Computed effects of successive changes to a nanobody against the toxin RelE

The target is the addiction module toxin RelE from Bacteroidota, and the binder is a nanobody; residues of both are numbered sequentially along the chains shown.

Target sequence: MSYNVFVVPQFKKELKKLAKKYPSIKDDFTAFIKTIELNPKQGISLGNNCYKVRIAIQSKGKGKRGGARIITHFLVDKATVFLLSIYDKSSKNNLSKQELIELLKDIPD

Starting nanobody sequence: QVQLQESGGGLVQAGGSLRLSCAASGNTSYLFEMGWYRQAPGKEREFVAAINRNGSTIYADSVKGRFTISRDNAKNTVYLQMNSLKPEDTAVYYCASNAGFYWGQGTQVTVSS

Predicted complex (target, then binder):
């Protein structure tokens, strides 16, 4: 069984910025989608059914630890994962609690 | 590698209906999500509707109950049925896929009062 994946507008903007910087991002993201469709709870729990997933940026050459972070939200009753944010580790280390709350507002009802 | 082409836009009176189409070509097996966005003059592009490859749909609140997104997998085509149109629905409508890696050129929808 695969899970439904949707992205929010902020995620799209952030992904576009990374794609300009790293030529491999389209392929890296495509590979990630295949994994999240099968395992919506991957990564480190942030509370509020949110997770932080590390993905490698192949063109950056730093493995998962030096790659990007994707913030997800899993709706159990809808078998659906929303991708809320993506950022480069070099640009941001951690997401604050207030930032997480703000991201959740982008999820359609 | 993927090309998106919208069609079906035009001029319609308030209360009327239009059906937009978005045909995808190229390496379409990689598409996990297709959707519609719109941009009115002087405004930010906003989300309208999306359909996942599993058939699940989501809608912006402003269009729920009036717009229906659907797809024909055999034709790699996504449709937006727009009913009960209002002047505030006037915009260029864009088809997009895979989190905005692929965009169409847009089709104008104008709703006159």
């Amino acid at each position: 069984m695969s899970y439904n994946v949707f992205v929010v507008p902020q995620f799209k903007k952030e992904l576009k910025k990374l794609a300009k910087k790293y030529p491999s991002i389209k392929d890296d993201f495509t590979a990630f989608i295949k994994t999240i469709e099968l395992n919506p709870k991957q990564g480190i729990s942030l509370g509020n059914n949110c997770y932080k997933v590390r993905i490698a940026i192949q063109s950056k050459g730093k493995g998962k630890r030096g790659g990007a972070r994707i913030i997800t939200h899993f709706l159990v009753d809808k078998a659906t994962v929303f991708l809320l944010s993506i950022y480069d580790k070099s640009s941001k280390n951690n997401l604050s609690k207030q930032e997480l709350i703000e991201l959740l507002k982008d999820i359609p009802d | 590698q993927v090309q998106l082409q919208e069609s079906g836009g035009g001029l319609v009176q308030a209360g009327g209906s239009l059906r937009l189409s978005c045909a995808a070509s190229g390496n379409t097996s990689y598409l996990f999500e297709m959707g519609w966005y719109r941009q009115a003059p002087g405004k930010e592009r906003e989300f309208v509707a999306a359909i996942n490859r599993n058939g699940s749909t989501i809608y912006a609140d402003s269009v729920k109950g009036r717009f229906t997104i659907s797809r024909d997998n055999a034709k790699n085509t996504v449709y937006l049925q727009m009913n009960s149109l209002k002047p505030e629905d006037t915009a260029v409508y864009y088809c997009a896929s895979n989190a905005g890696f692929y965009w169409g050129q847009g089709t104008q929808v104008t709703v006159s009062s």

The structures and the binding outcomes described here all come from computation; none was measured in a laboratory.

The first design carries F32V, a change in CDR1 of the starting nanobody. Its predicted affinity falls sharply. In the starting design, binder Phe32 packs against target Val5, on a strand, and Phe29 and Ile33, on a helix. With Val32 the model finds no reliable placement for the side chain. A likely reason is the loss of the aromatic ring, which leaves less surface to cover this greasy patch. The starting design remains the current lead.

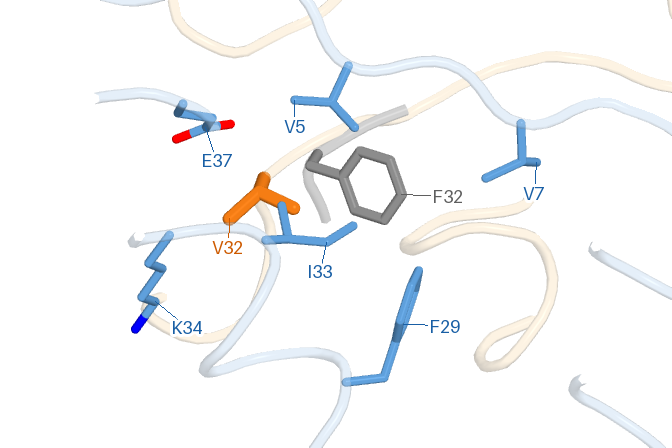
Close-up of F32V, with the old side chain in gray, the new one in orange, and target residues Val5, Val7, Phe29, Ile33, Lys34 and Glu37 in blue. These views use one predicted model apiece and draw its polar contacts as dashes; a bond that most other predictions lack is treated as absent in the text.

The next design makes F32L at the same CDR1 position. This change too is predicted to be strongly damaging. Phe32 again gives up its packing on target Val5, Phe29 and Ile33, and the position of Leu32 is left uncertain. Leucine is hydrophobic and larger than valine, so greasiness alone does not seem to be enough; the missing aromatic ring is again the plausible cause. The current lead is unchanged.

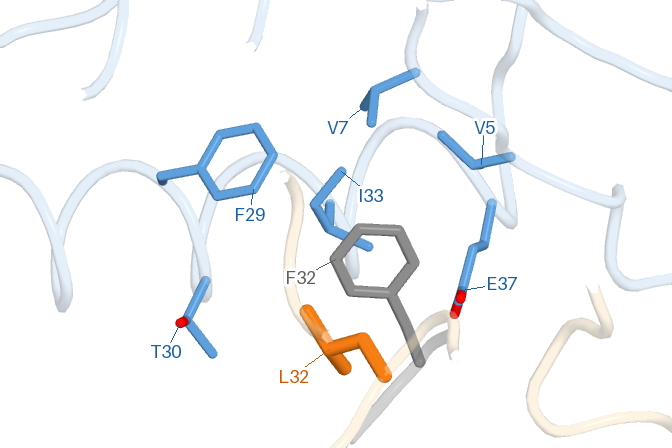
Close-up of F32L, with target residues Val5, Val7, Phe29, Thr30, Ile33 and Glu37.

I51V + N54D alters two CDR2 residues together. Predicted affinity decreases. In the lead, binder Ile51 only grazes target Phe6, while binder Asn54 hydrogen-bonds to target Asn4. Neither replacement can be placed with confidence. Aspartate brings a negative charge where a neutral amide had been, which may suit this spot less well, but the pair was tested together and the fall cannot be assigned to either change. Both are set aside.

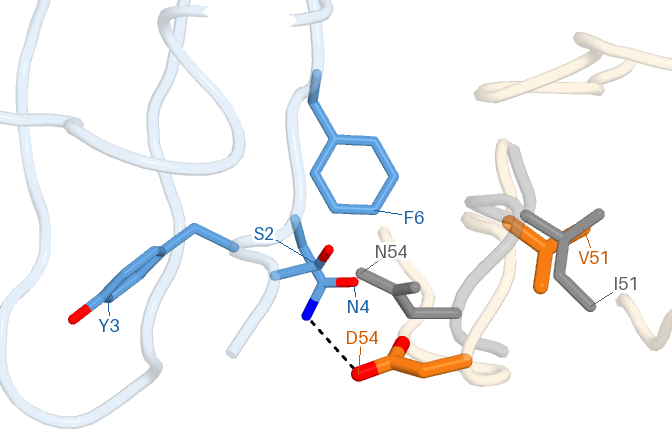
Close-up of I51V + N54D, with target residues Ser2, Tyr3, Asn4 and Phe6.

F101L moves attention to CDR3. The change is predicted to be damaging. Binder Phe101 packs on target Leu15, Lys26 and Phe29, all of them helical residues, so its ring meets both hydrophobic side chains and the long chain of a lysine. Leu101 has no dependable modelled position. Leucine keeps the hydrophobic character but not the aromatic ring, which may be what this site misses. Phe101 stays in the lead.

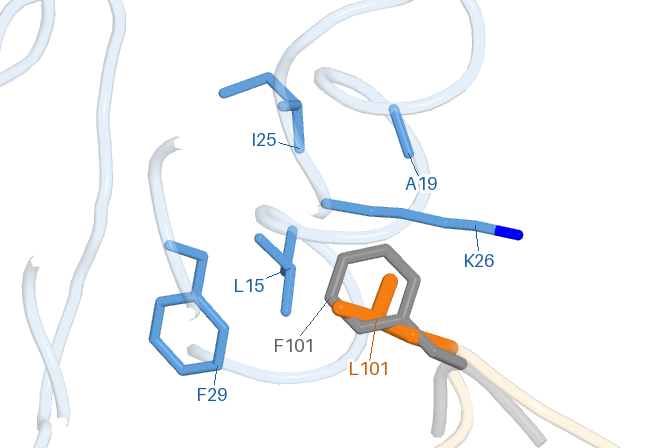
Close-up of F101L, with target residues Leu15, Ala19, Ile25, Lys26 and Phe29.

T57L + F101E joins a CDR2 change to another substitution in CDR3. Predicted affinity falls steeply. Thr57 has only a marginal contact with target Phe6 in the lead, whereas Phe101 has the packing on Leu15, Lys26 and Phe29 just described. The model is unsure where either new side chain goes. Glutamate could in principle attract target Lys26, yet it would also set a charge against Leu15 and Phe29, a probable cost. Because Thr57 changes as well, the loss belongs to the pair, and the lead is kept.

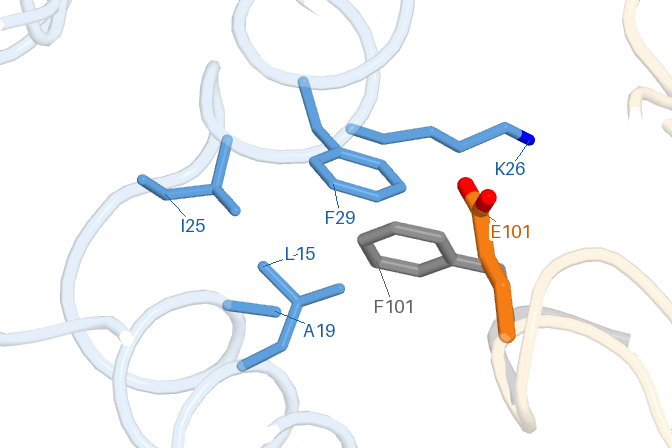
Close-up of F101E, laid onto the earlier design's pose, with target residues Leu15, Ala19, Ile25, Lys26 and Phe29.

F32G removes the CDR1 side chain altogether. Predicted affinity decreases, though less severely than with valine or leucine at this position. Glycine has no side chain with which to replace the packing of Phe32 on target Val5, Phe29 and Ile33, and the local arrangement is not resolved with confidence. The loss of the ring fits this result as it fits the other two, but the contacts do not explain why glycine is the mildest of the three. Phe32 is retained.

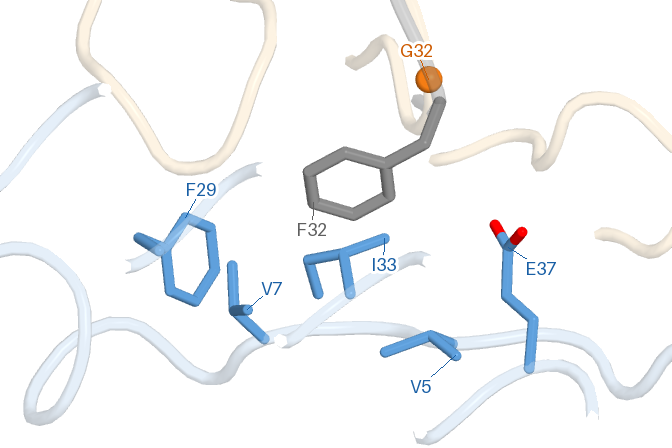
Close-up of F32G, with target residues Val5, Val7, Phe29, Ile33 and Glu37.

F101W tries a larger aromatic residue in CDR3. This, too, is predicted to be damaging. Phe101 contacts target Leu15, Lys26 and Phe29 in the lead; for Trp101 no trustworthy pose emerges. Since tryptophan is both aromatic and hydrophobic, those qualities cannot be all that matters here. Its greater bulk may fit poorly in the space that phenylalanine occupies. The current lead does not change.

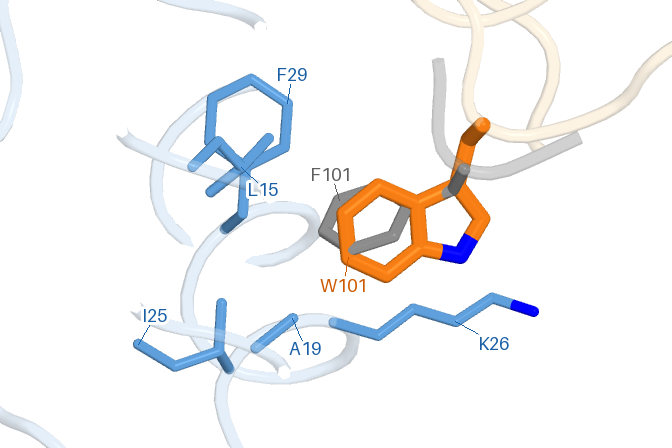
Close-up of F101W, with target residues Leu15, Ala19, Ile25, Lys26 and Phe29.

N52V replaces a polar CDR2 residue with a hydrophobic one. Predicted affinity falls. Binder Asn52 packs on target Asn4 and Phe6, and its side chain hydrogen-bonds to the backbone of target Val5. Valine could still offer some packing, but its side chain cannot form a hydrogen bond, which probably accounts for at least part of the loss. Its modelled placement is uncertain, and Asn52 remains.

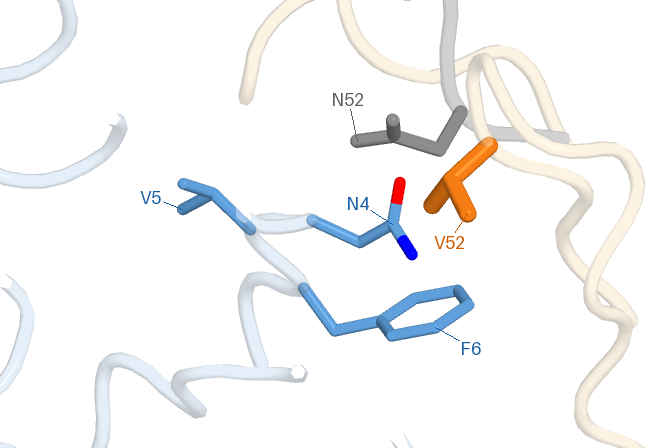
Close-up of N52V, with target residues Asn4, Val5 and Phe6.

N52F puts a large aromatic side chain at the same place. The change is predicted to be highly damaging. Like valine, phenylalanine has no polar group to take over the bond from Asn52 to the backbone of target Val5, and it is also much bulkier. The lack of a polar group is the reason that fits both substitutions. No settled position is found for Phe52, so its effect on target Asn4 and Phe6 cannot be read in detail. The lead still carries Asn52.

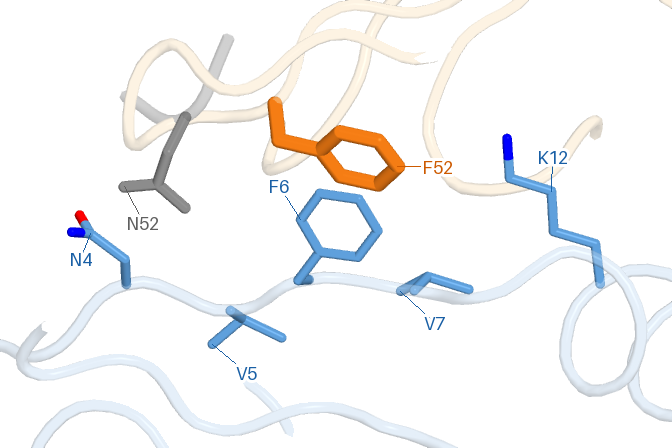
Close-up of N52F, with target residues Asn4, Val5, Phe6, Val7 and Lys12.

N52T + S56G changes two CDR2 residues at once. The pair is predicted to be strongly advantageous. Thr52 keeps the packing on target Asn4 and Phe6 but exchanges the side-chain bond to the backbone of Val5 for a hydrogen bond to Asn4. Ser56 had both packed on Asn4 and Phe6 and hydrogen-bonded to Asn4; Gly56 now bonds to Asn4 through its own backbone. Binder Asn54 loses its hydrogen bond to Asn4, while Tyr30 in CDR1 gains packing on target Thr30 and Lys34. A small, polar side chain at position 52 appears compatible with this edge of the target, though the gain cannot be divided between the two changes. Both are carried forward, and this design becomes the current lead.

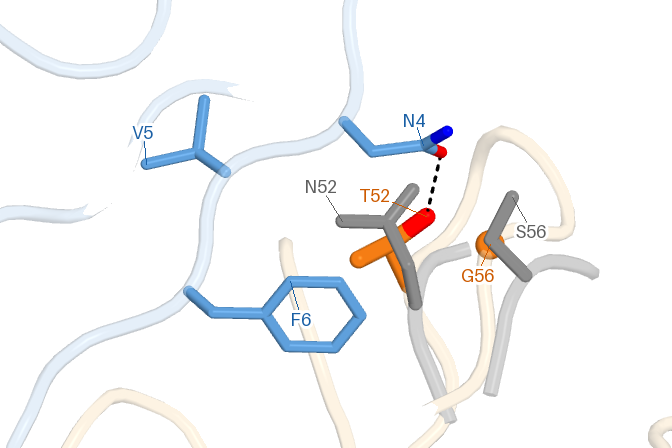
Close-up of N52T + S56G, with target residues Asn4, Val5 and Phe6.

F32L + I58W is made on the new lead. Predicted affinity decreases. Leu32 now has a defined place, packing on target Phe29, Thr30 and Ile33, but it no longer reaches Val5. At the other end of the interface, Trp58 keeps the contacts of Ile58 with target Phe6 and Pro108 and adds Phe82. Binder Tyr30 gains a hydrogen bond to Asp27 and loses its packing on Lys34. The extra tryptophan contact does not rescue the pair; the loss of the ring at position 32 may contribute, but neither change is isolated. Both are dropped.

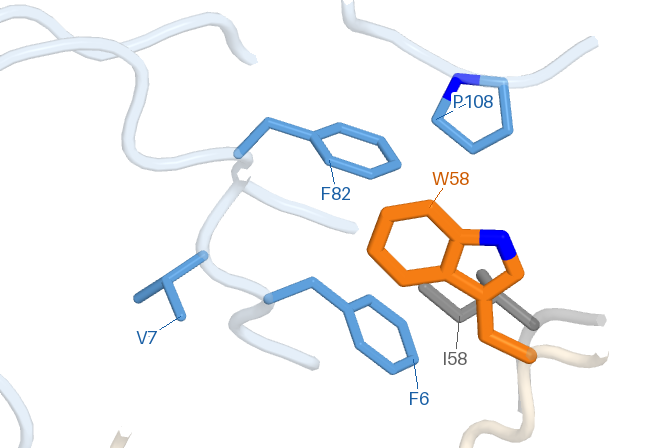
Close-up of I58W, with target residues Phe6, Val7, Phe82 and Pro108.

Y30F + E33L makes two CDR1 residues less polar. Predicted affinity drops markedly. Phe30 packs on target Thr30 and Lys34 just as Tyr30 does, and Leu33 gains packing on Phe6 where Glu33 had only a slight contact with Val5. The one recorded loss is elsewhere: binder Ala99 no longer packs on Phe29. These contacts do not explain so large a fall, and the two changes cannot be separated. The lead keeps Tyr30 and Glu33.

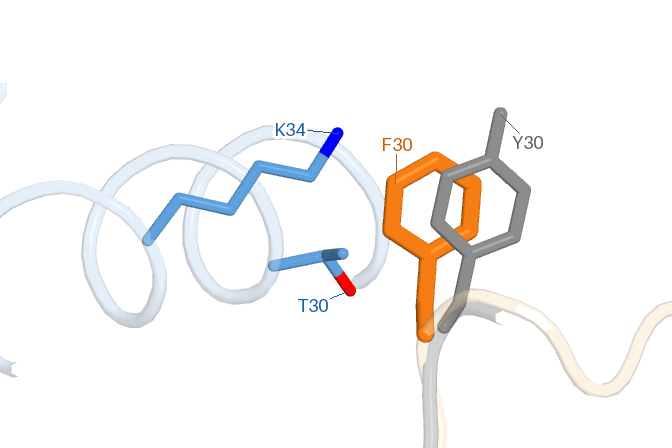
Close-up of Y30F, with target residues Thr30 and Lys34.

F32L + T52N pairs the CDR1 leucine with a return to asparagine in CDR2. The combination is predicted to be severely damaging. Leu32 packs only on target Ile33, without the contacts that Phe32 makes with Val5 and Phe29. Asn52 packs on Asn4 and Phe6 and again bonds to the backbone of Val5, giving up the hydrogen bond from Thr52 to Asn4. Tyr30 also loses Lys34. The shrunken hydrophobic contact at position 32 is a plausible contributor, but the result does not show how much is due to Asn52. Phe32 and Thr52 stay.

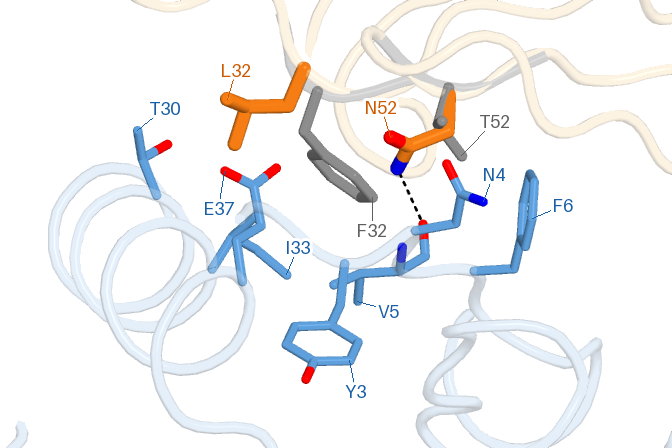
Close-up of F32L + T52N, with target residues Tyr3, Asn4, Val5, Phe6, Thr30, Ile33 and Glu37.

G56Y places a large side chain where the lead has none. Predicted affinity falls, despite a longer list of contacts. Tyr56 packs on target Asn4, Lys78, Thr80 and Phe82; elsewhere Phe32 reaches Val7, Glu33 forms a salt bridge with Lys12, and Phe47 packs on Phe6. In exchange, the backbone hydrogen bond from Gly56 to Asn4 disappears, Thr52 loses its packing on Phe6, and Asn54 loses its bond to the backbone of Tyr3. The bulk of tyrosine may disturb these closer CDR2 contacts, so that added surface does not pay for them. Gly56 is kept.

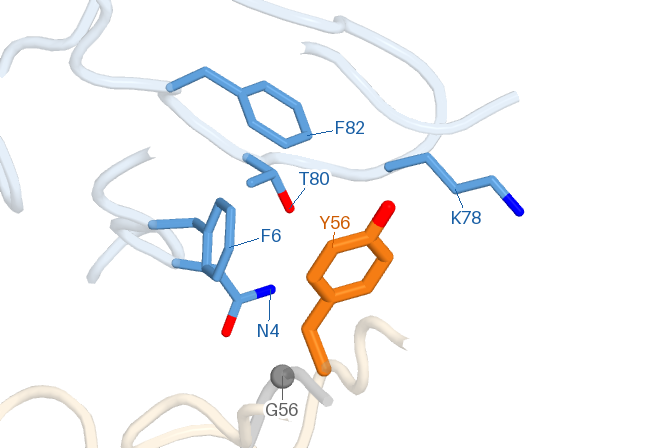
Close-up of G56Y, with target residues Asn4, Phe6, Lys78, Thr80 and Phe82.

I51V trims a CDR2 side chain slightly. By itself on this lead, the change is predicted to be advantageous. Ile51 and Val51 both make only a faint contact with target Phe6, and no other contact is recorded as changing, so the interface offers no explanation for the gain. The same substitution had appeared earlier in a losing pair with N54D, but on a different background, which leaves the cause of that loss open. Val51 is carried forward with Thr52 and Gly56 in the new current lead.

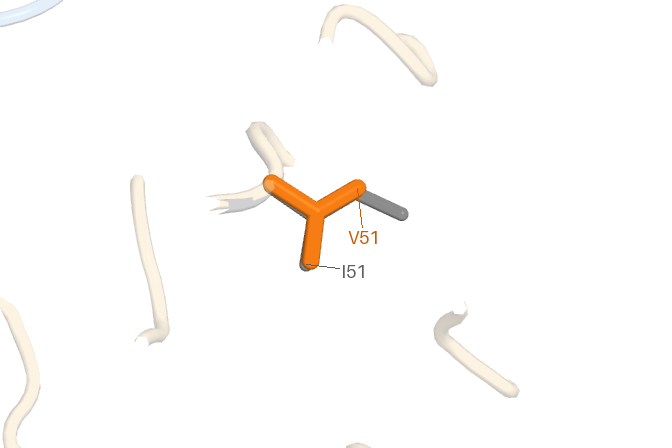
Close-up of I51V, with no target residue close enough to be drawn.

G55P + Y102K changes one residue in CDR2 and one in CDR3. Predicted affinity falls sharply. Both positions have only weak contacts in the lead: Gly55 with target Asn4, and Tyr102 with target Lys26. Neither new side chain is placed reliably. Lys102 would bring a positive charge towards the positively charged Lys26, a likely source of repulsion, but the proline may matter as much and the pair does not tell them apart. Gly55 and Tyr102 remain.

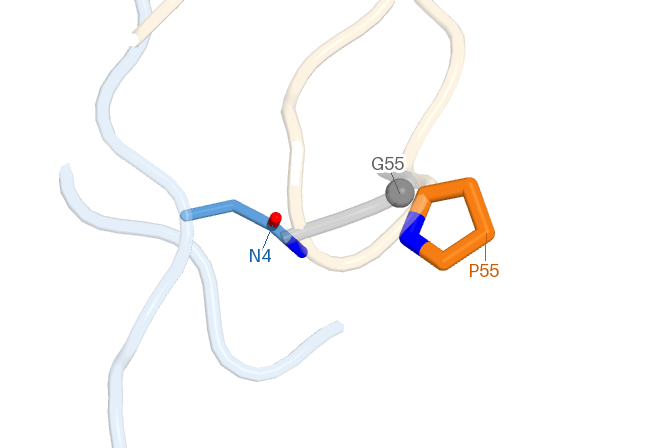
Close-up of G55P, with target residue Asn4.

N98G removes a side chain in CDR3. Predicted affinity increases. Neither Asn98 nor Gly98 has a lasting contact with the target, so any benefit must be indirect. The modelled differences lie in CDR1: Tyr30 gives up packing on target Lys34 and a hydrogen bond to Glu37, and instead packs on Lys26 and hydrogen-bonds to Asp27, while Phe32 exchanges Val5 for Val7. The smaller glycine may leave room for this rearrangement, though the contacts cannot establish that. Gly98 joins Val51, Thr52 and Gly56 in the current lead.

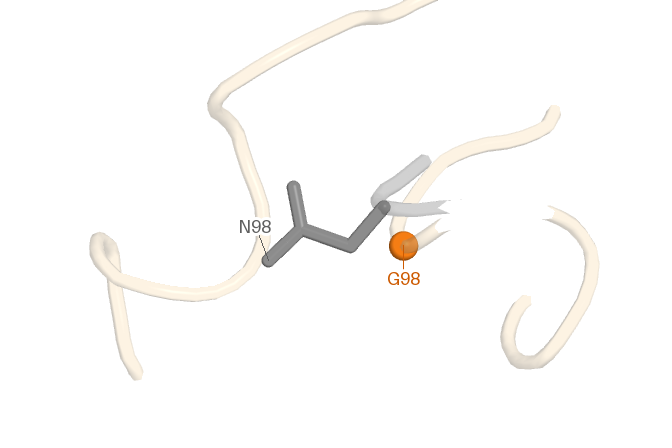
Close-up of N98G, with no target residue close enough to be drawn.

Y30F + F32L returns to CDR1 on this lead. Together the changes are predicted to be damaging. Phe30 still packs on target Lys26 and Thr30, and now on Asp27, but without a hydroxyl it cannot keep the hydrogen bond that Tyr30 makes to Asp27. Leu32 holds Phe29 and Ile33 and exchanges Val7 for Thr30. Further off, Glu33 loses packing on Phe6, and Asn54 loses both its packing on Ser2 and its hydrogen bond to Glu37. The lost polar bond and the lost ring could each contribute; the pair does not say which weighs more. Tyr30 and Phe32 are retained.

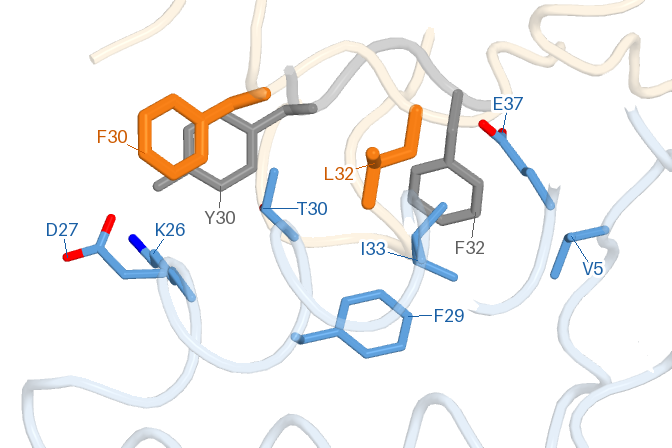
Close-up of Y30F + F32L, with target residues Val5, Lys26, Asp27, Phe29, Thr30, Ile33 and Glu37.

T52R tests a long, charged side chain in CDR2. The change is predicted to be severely damaging. Thr52 packs on target Asn4 and Phe6 and hydrogen-bonds to Asn4, whereas Arg52 has no confident position. Arginine can form hydrogen bonds, so polarity alone is not sufficient; its size and charge beside Phe6 are the likelier problem. Thr52 stays in the lead.

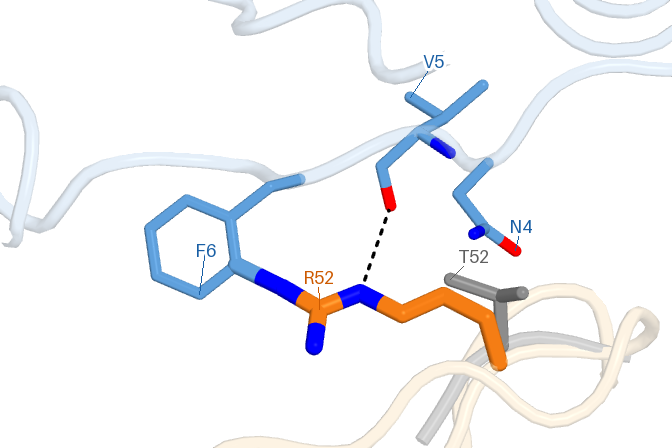
Close-up of T52R, with target residues Asn4, Val5 and Phe6.

The best design overall is therefore the one that combines I51V, N52T, S56G and N98G, and its predicted affinity is far higher than that of the starting nanobody.

Final nanobody sequence: QVQLQESGGGLVQAGGSLRLSCAASGNTSYLFEMGWYRQAPGKEREFVAAVTRNGGTIYADSVKGRFTISRDNAKNTVYLQMNSLKPEDTAVYYCASGAGFYWGQGTQVTVSS

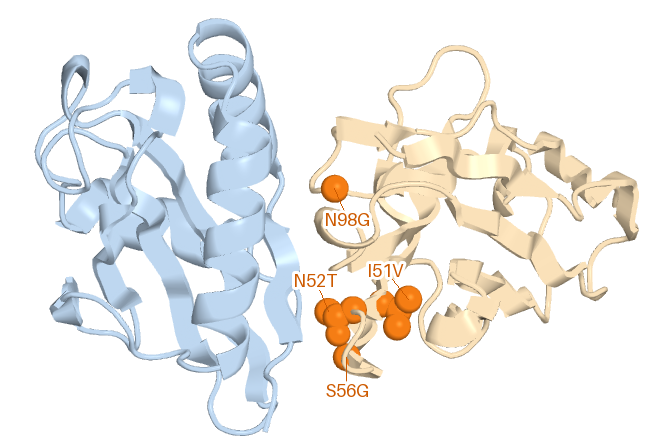
The whole final complex, with the target in pale blue, the binder in pale orange, and the side chains that differ from the start shown as orange spheres.

Taken together, the predictions favor a binder that covers the target's hydrophobic patch with well-fitted aromatic side chains and meets its strand edge with small, polar ones. In CDR1, position 32 calls for phenylalanine, which in the final model packs on target Val7, Phe29 and Ile33. Valine, leucine and glycine each lose when tried alone, and leucine also appears in three losing pairs. Tyrosine at position 30 adds packing on Lys26 and Thr30 and a hydrogen bond to Asp27; keeping its hydroxyl is sensible, although its removal was only tested alongside other changes.

In CDR3, position 101 also favors phenylalanine, which packs on Leu15, Lys16, Ala19 and Lys26 in the final model. Leucine and tryptophan are both predicted to be worse, which suggests a site selective for size as well as aromatic character. Glutamate fares badly too, but only in a pair. At position 98, glycine is favored even though it does not touch the target, a reminder that a residue can matter without a direct contact.

In CDR2, position 52 wants a compact side chain able to hydrogen-bond to target Asn4 while packing on Phe6. Threonine fits that description; valine and phenylalanine lack the polar group, and arginine is long and charged. Glycine at position 56 bonds to Asn4 through its backbone, and filling that space with tyrosine is unfavorable. The benefit of threonine and glycine was seen only for the two together, so their separate shares are unknown. Valine at position 51 is a useful refinement without a visible contact to explain it.

Some features of the final model were never tested by substitution, including the salt bridge from binder Arg53 to target Glu37 and the hydrogen bond from binder Tyr37 to target Lys12. They are reasonable to preserve, but their importance is not shown. Binder Asp61 lies near target Asp109, a pairing of like charges that may be unhelpful and was also left untested. What the predictions advise against is clearer: losing the ring at position 32, resizing the one at 101, placing bulk at 52 or 56, and assuming that more contacts must mean tighter binding.